# Substitutions in a nanobody against a hemerythrin domain-containing protein

The target was a hemerythrin domain-containing protein from Sphingomonadaceae.

Target sequence: MQKYETLITEHDHLDMLAERLSLTVGGRPDVEAAVHARSSLSMALNDHIEREDRRLYDGLIRKRDDGSPAAAALFHESFADLAACWDAYLHDWDADCIGIDWASFAEETVMMMERLRARIAEENGLLYRRALPRGRTPLPSTA

Starting nanobody, numbered sequentially: DVQLVESGGGLVQPGGSLRLSCAASESISNIYLLAWYRQGPGEQRELVAVITSSGATLYADSVKGRFTISRDNAKNMVYLLMSNLRPEDTAVYYCNRRSSGPWGQGTQVTVSS

This is the structural model for those sequences.
Amino acid sequence: MQKYETLITEHDHLDMLAERLSLTVGGRPDVEAAVHARSSLSMALNDHIEREDRRLYDGLIRKRDDGSPAAAALFHESFADLAACWDAYLHDWDADCIGIDWASFAEETVMMMERLRARIAEENGLLYRRALPRGRTPLPSTA
Amino acid sequence: DVQLVESGGGLVQPGGSLRLSCAASESISNIYLLAWYRQGPGEQRELVAVITSSGATLYADSVKGRFTISRDNAKNMVYLLMSNLRPEDTAVYYCNRRSSGPWGQGTQVTVSS
């Protein structure tokens, strides 16, 4: 129960860090600031992933999708694909490569942040009905 | 997913020139970073040159001024033009995306008198 609020708080923090990185790469070239902002996001993302419980999302998806194992499998495969793209992106864009082509780096960074923030929004959609008594799900205890 | 096949290696005298080619199995237009690496006898694989999708380049200090990386997106080719070759340039040369991935067989370059 209390894990939902913790995950939502972590998602809000990740979303803030992703927005900060997007704004940083949208400004004037600043390799040190971009590497720092990206490192902060990477550390927070790794910590968050270690806390996520696969079985939690399986349960939430089954409730919403009538218990479909295929929907849960696709949800987890989509994340594995994003994680692989994230790892490649980190290897591609070290400080030297960022410095020689800021524009291409900024473009891929914005695309990566859009993907990450979309995933966070999807996870939040699954969590909100369990963690907070609002939205479209009726409150069971208000009789 | 993209396959990269190296060719154009051979035996060359010190001071000579050689052009390596790298053929991609599919479009490279959307690949942000392509690179040449090399691995000499008993050595670790090292980065030689990088080219970005916009054509910006980065070279290892040991080859700067002697090697030129280029890409032809229309032909799905990456090239390495090597000039003023030295015995220490002897290595197997590999083309790959900057990120890790499966390595091809490479192409042998031997610089010897």

All structures and binding effects here were computed rather than measured, so experiments might show otherwise.

## Design 1: T52→G

In the nanobody's CDR2, T52 lay against target I100 and D101 and hydrogen-bonded to D101. Predicted binding was greatly reduced relative to the starting nanobody, which remained the reference. The variant could not be placed confidently on the target. Glycine has neither threonine's methyl nor its hydroxyl, so it probably gave up both packing and hydrogen bonding.

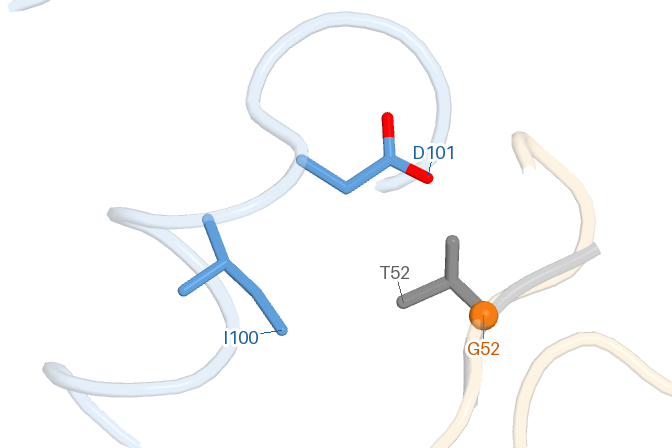
T52→G laid onto the reference pose, with the old side chain gray, the new residue orange, and target I100 and D101 blue. These views use one predicted model apiece and draw its polar contacts as dashes; the discussion ignores those that don't recur across predictions.

## Design 2: L33→Y + A56→Y + S99→Y

L33 in CDR1 touched target D92 and W93, and A56 in CDR2 touched target I100 and D101. S99 in CDR3 met target A88 and hydrogen-bonded through its backbone to D92. The design was far inferior by the score and had no reliable pose. The tyrosines may have crowded the interface, although none could be blamed individually.

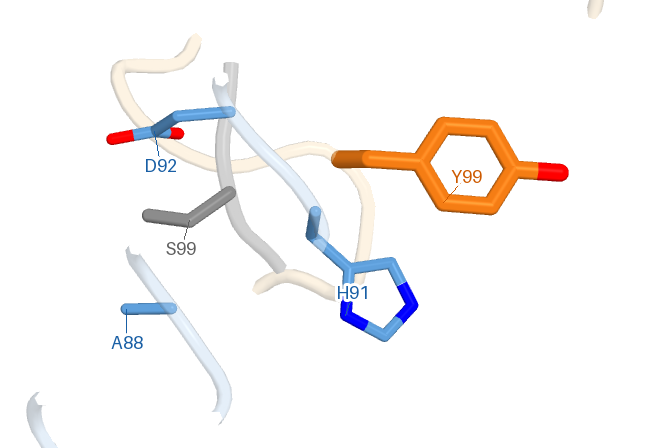
S99→Y laid onto the reference pose, with target A88, H91 and D92.

## Design 3: Y32→R

Y32 in CDR1 rested against target W93, S104, E107 and E108. Arginine was predicted to weaken binding sharply. It still touched W93 and E108 and formed a salt bridge with E107, but no longer reached S104. Despite the acidic surroundings, an ion pair apparently could not replace the broad packing of an aromatic ring.

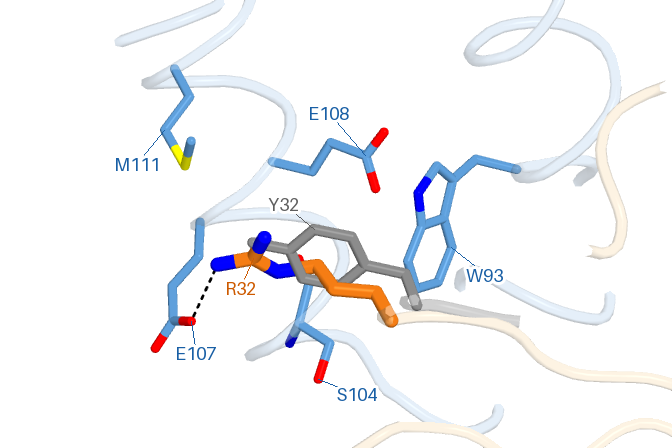
Y32→R with target W93, S104, E107, E108 and M111.

## Design 4: S54→E

S54 in CDR2 hydrogen-bonded to target D101. With glutamate, predicted binding was much reduced, and no dependable pose emerged. A longer, negatively charged side chain would probably be repelled by the aspartate that serine had bonded to.

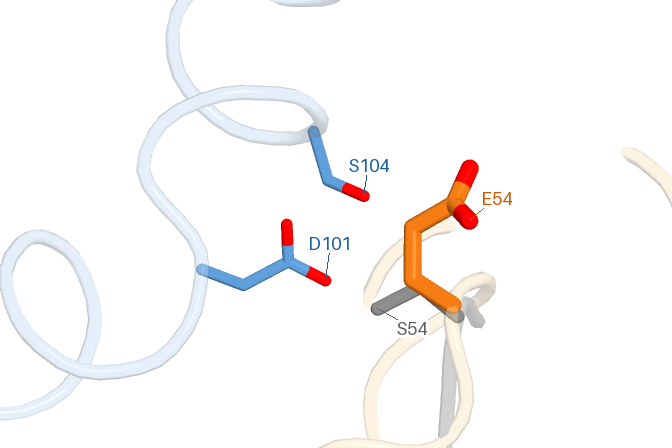
S54→E with target D101 and S104.

## Design 5: A56→K

The nanobody's small A56 sat against target I100 and D101. Lysine proved far inferior by the score and left the binding geometry uncertain. Although its charge complements D101, its long side chain may not have fitted where a methyl group had.

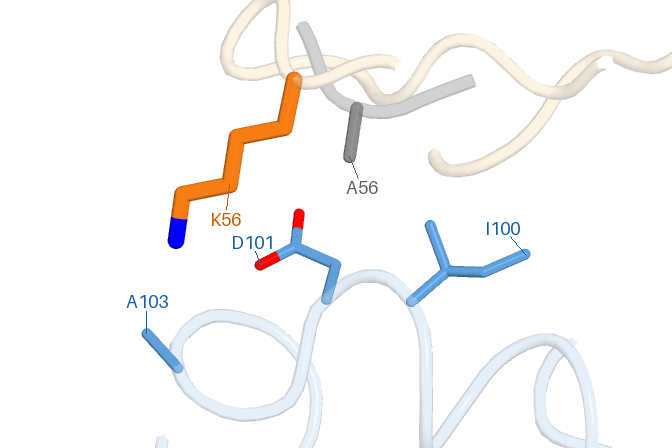
A56→K with target I100, D101 and A103.

## Design 6: L58→F

L58 in CDR2 made a hydrophobic contact with target I100. The substitution was predicted to weaken binding greatly, and the complex could not be modelled with confidence. Because phenylalanine is also hydrophobic, the likely difficulty was its larger, more rigid shape.

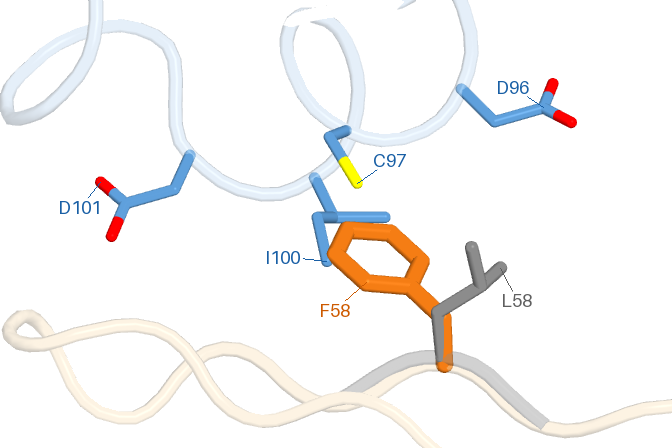
L58→F laid onto the reference pose, with target D96, C97, I100 and D101.

## Design 7: Y32→N + R98→H + S99→I

R98 in CDR3 formed a salt bridge with target D94, touched D92 and C97, and hydrogen-bonded to the H91 backbone. Y32 covered the target patch around W93, while S99 met target A88 and D92. Predicted binding was severely reduced, with no trustworthy pose. Losing the tyrosine ring, losing a dependable positive charge or adding bulk at position 99 could each have contributed.

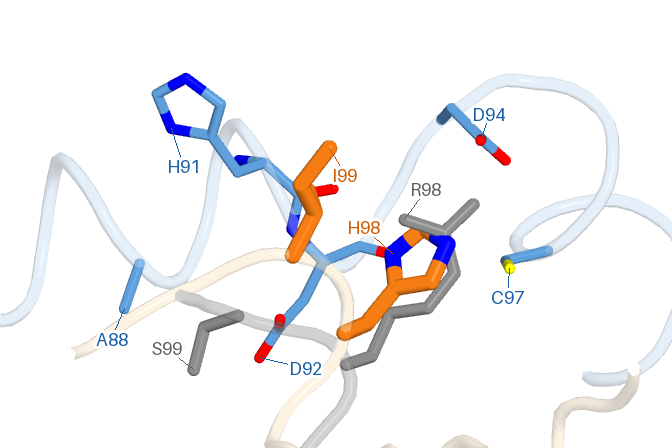
R98→H + S99→I with target A88, H91, D92, D94 and C97.

## Design 8: Y32→L + L33→Y + L58→G

The contacts of both Y32 and L33 included target W93, and L58 leaned on target I100. This combination was far inferior by the score. Its placement was unresolved, so disrupted packing around W93 and I100 was only a plausible explanation.

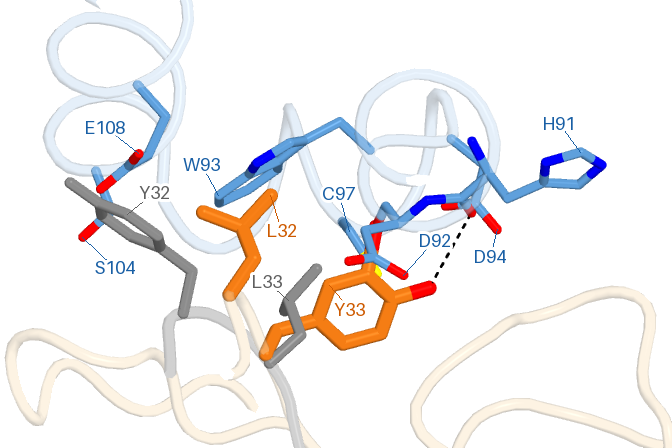
Y32→L + L33→Y with target H91, D92, W93, D94, C97, S104 and E108.

## Design 9: V50→T

V50 in CDR2 only grazed target C97. Predicted binding was essentially unchanged, and the reference was kept. Threonine, similar in shape to valine, made the same marginal contact. Nanobody R98 lost its hydrogen bond to the target H91 backbone, apparently at little cost.

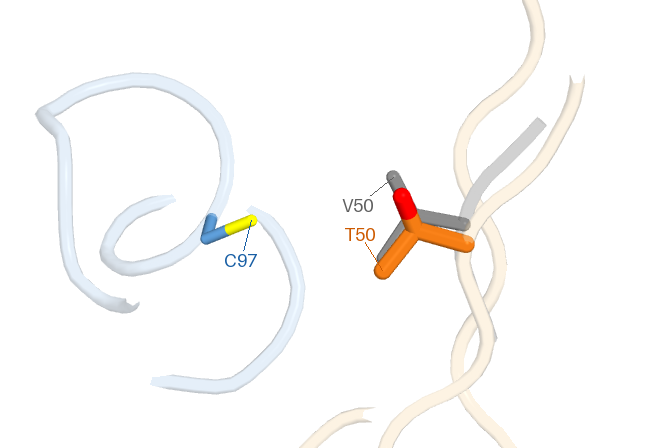
V50→T with target C97.

## Design 10: S53→T

S53 in CDR2 hydrogen-bonded to target S104. The design was about level with the reference by the score and was not carried forward. Threonine merely brushed S104, which suggested that this hydrogen bond contributed little.

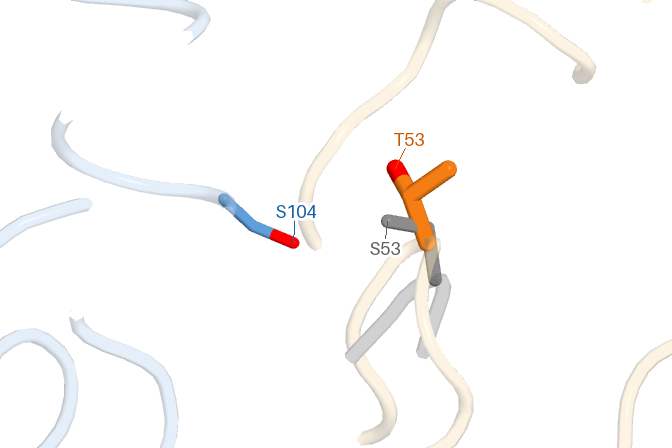
S53→T with target S104.

## Design 11: S100→G

S100 in the nanobody's CDR3 had no persistent contact with the target. Predicted binding was improved, and this design became the reference.

Glycine made no lasting contact either, but nanobody L33 now reached target C97, and S99 reached target H91. The bond from R98 to the target H91 backbone was again lost. Glycine permits backbone angles unfavorable for other residues, so it may have let the loop settle more closely against the target.

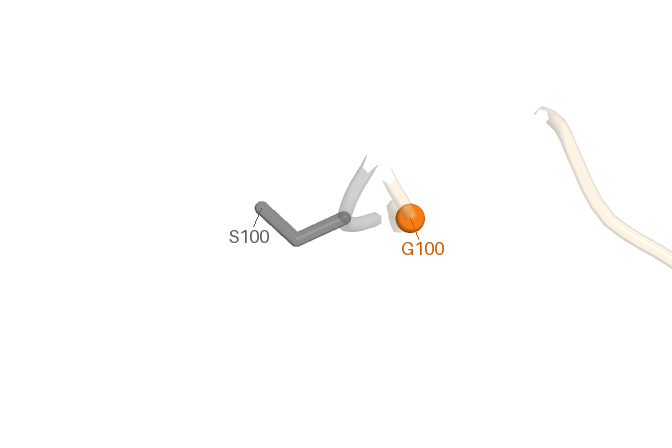
S100→G, with no target residue near enough to be drawn.

## Design 12: L33→M + L58→I + S99→N

In the new reference, L33 touched target D92, W93 and C97, and L58 touched target I100. S99 lay against target A88 and H91 and hydrogen-bonded to D92. Together the substitutions were predicted to weaken binding greatly, and no convincing pose was found. Each roughly preserved polarity, so altered shape at one or more positions was the likelier cause.

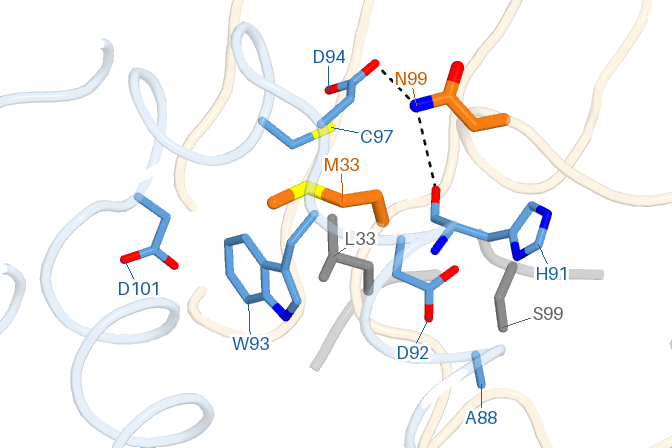
L33→M + S99→N with target A88, H91, D92, W93, D94, C97 and D101.

## Design 13: L33→A

Here only L33, seated against target D92, W93 and C97, was replaced. Predicted binding was greatly reduced. Alanine lost W93 and scarcely reached D92 and C97. Nanobody Y32 gained a hydrogen bond to target E108 but left S104, while L58 picked up target D96. These adjustments apparently could not make up for leucine's hydrophobic packing.

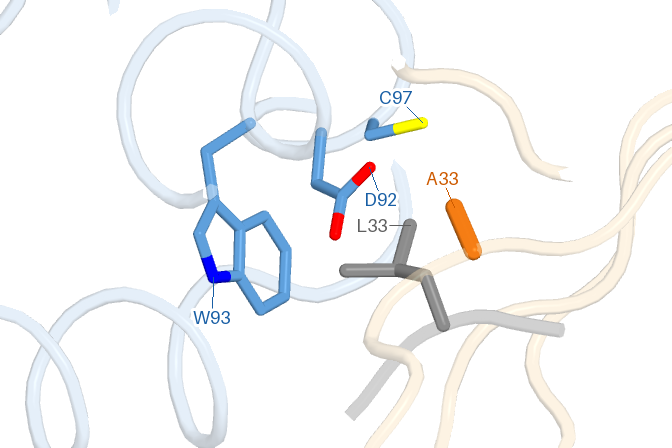
L33→A with target D92, W93 and C97.

## Design 14: S54→G + R98→K + S99→A

S54 hydrogen-bonded to target D101, and R98 touched target D92 and paired with D94. S99 contacted target A88 and H91 and hydrogen-bonded to D92. The design was superior by the score and became the reference, with S100→G retained.

G54 used its backbone to hydrogen-bond to target D101 and S104. K98 kept the D94 salt bridge and D92 contact, reached target C97, and hydrogen-bonded to the backbone of H91 and D92. A99 preserved serine's packing and its backbone bond to target D92. Smaller residues may have allowed a closer fit, but their separate contributions were not isolated.

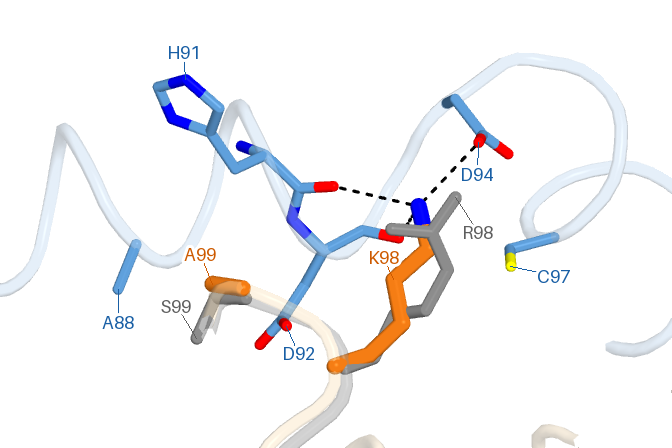
R98→K + S99→A with target A88, H91, D92, D94 and C97.

## Design 15: T52→I + A56→G + T57→S

T52 and A56 both lay against target I100 and D101, with T52 hydrogen-bonded to D101, whereas nanobody T57 only skimmed I100. Predicted binding was much reduced, and the pose was uncertain. As in design 1, position 52 lost its hydroxyl, a possible shared cause, although the other substitutions may also have mattered.

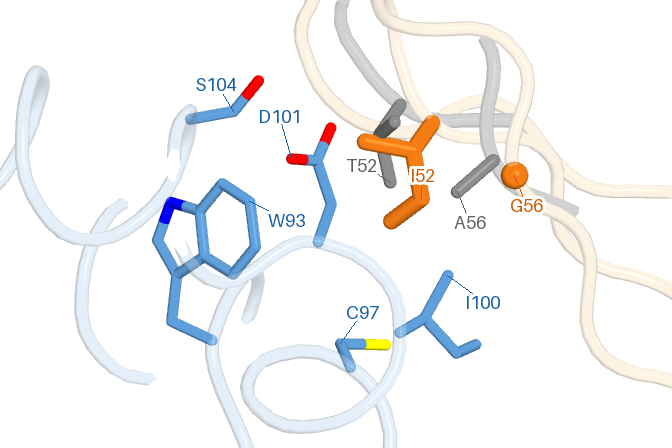
T52→I + A56→G with target W93, C97, I100, D101 and S104.

## Design 16: Y32→K + L33→F + L58→R

Y32 covered target W93, S104, E107 and E108 and hydrogen-bonded to E107. L33 met target D92, W93 and C97, and L58 met target I100. The result was far inferior by the score, and the reference stood.

K32 made only glancing contact with target D92 and E108, while F33 kept leucine's partners. R58 left target I100 for salt bridges with D94 and D96. Elsewhere in CDR2, T52 lost target I100, and S53 and G54 lost their hydrogen bonds to target S104. As in design 3, new ion pairs seemed insufficient to offset lost packing, though no single substitution could be held responsible.

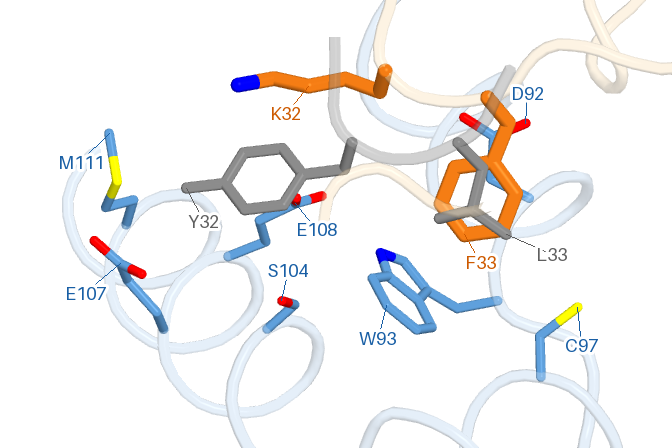
Y32→K + L33→F with target D92, W93, C97, S104, E107, E108 and M111.

## The final nanobody

Design 14 was the best overall, carrying S54→G + R98→K + S99→A + S100→G. Its predicted binding was greatly improved over the start, and its interface was modelled with confidence.

Final sequence: DVQLVESGGGLVQPGGSLRLSCAASESISNIYLLAWYRQGPGEQRELVAVITSGGATLYADSVKGRFTISRDNAKNMVYLLMSNLRPEDTAVYYCNRKAGGPWGQGTQVTVSS

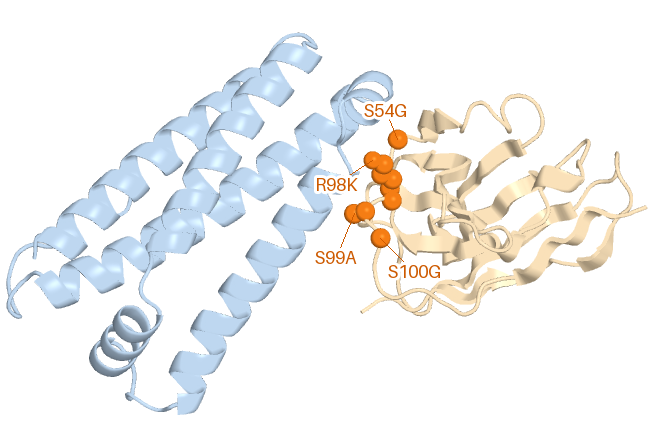
The final complex, with the target pale blue, the nanobody pale orange, and side chains that differ from the start as orange spheres.

## What this target wants from a binder

The predictions favored close packing on the target's W93 and I100, hydrophobic residues within an acidic, largely helical surface. In CDR1, this meant aromatic Y32 and aliphatic L33 against W93. In CDR2, it meant L58 against I100, a small A56, and T52 hydrogen-bonded to target D101. Single substitutions supported each of these preferences, whereas nanobody positions 50 and 53 tolerated threonine.

In CDR3, the predictions favored a positive side chain at 98 facing target D94, a small residue at 99, and glycine at 100. Nanobody R97, never varied, also formed a salt bridge with target D92 in the final model. G54, K98 and A99 were supported only as a group.

The predictions argued against an acidic residue at 54, long side chains at 56, a ring at 58, and truncation at 33 or 52. They also disfavored exchanging established packing for positive charge, even where the acidic target offered a salt bridge.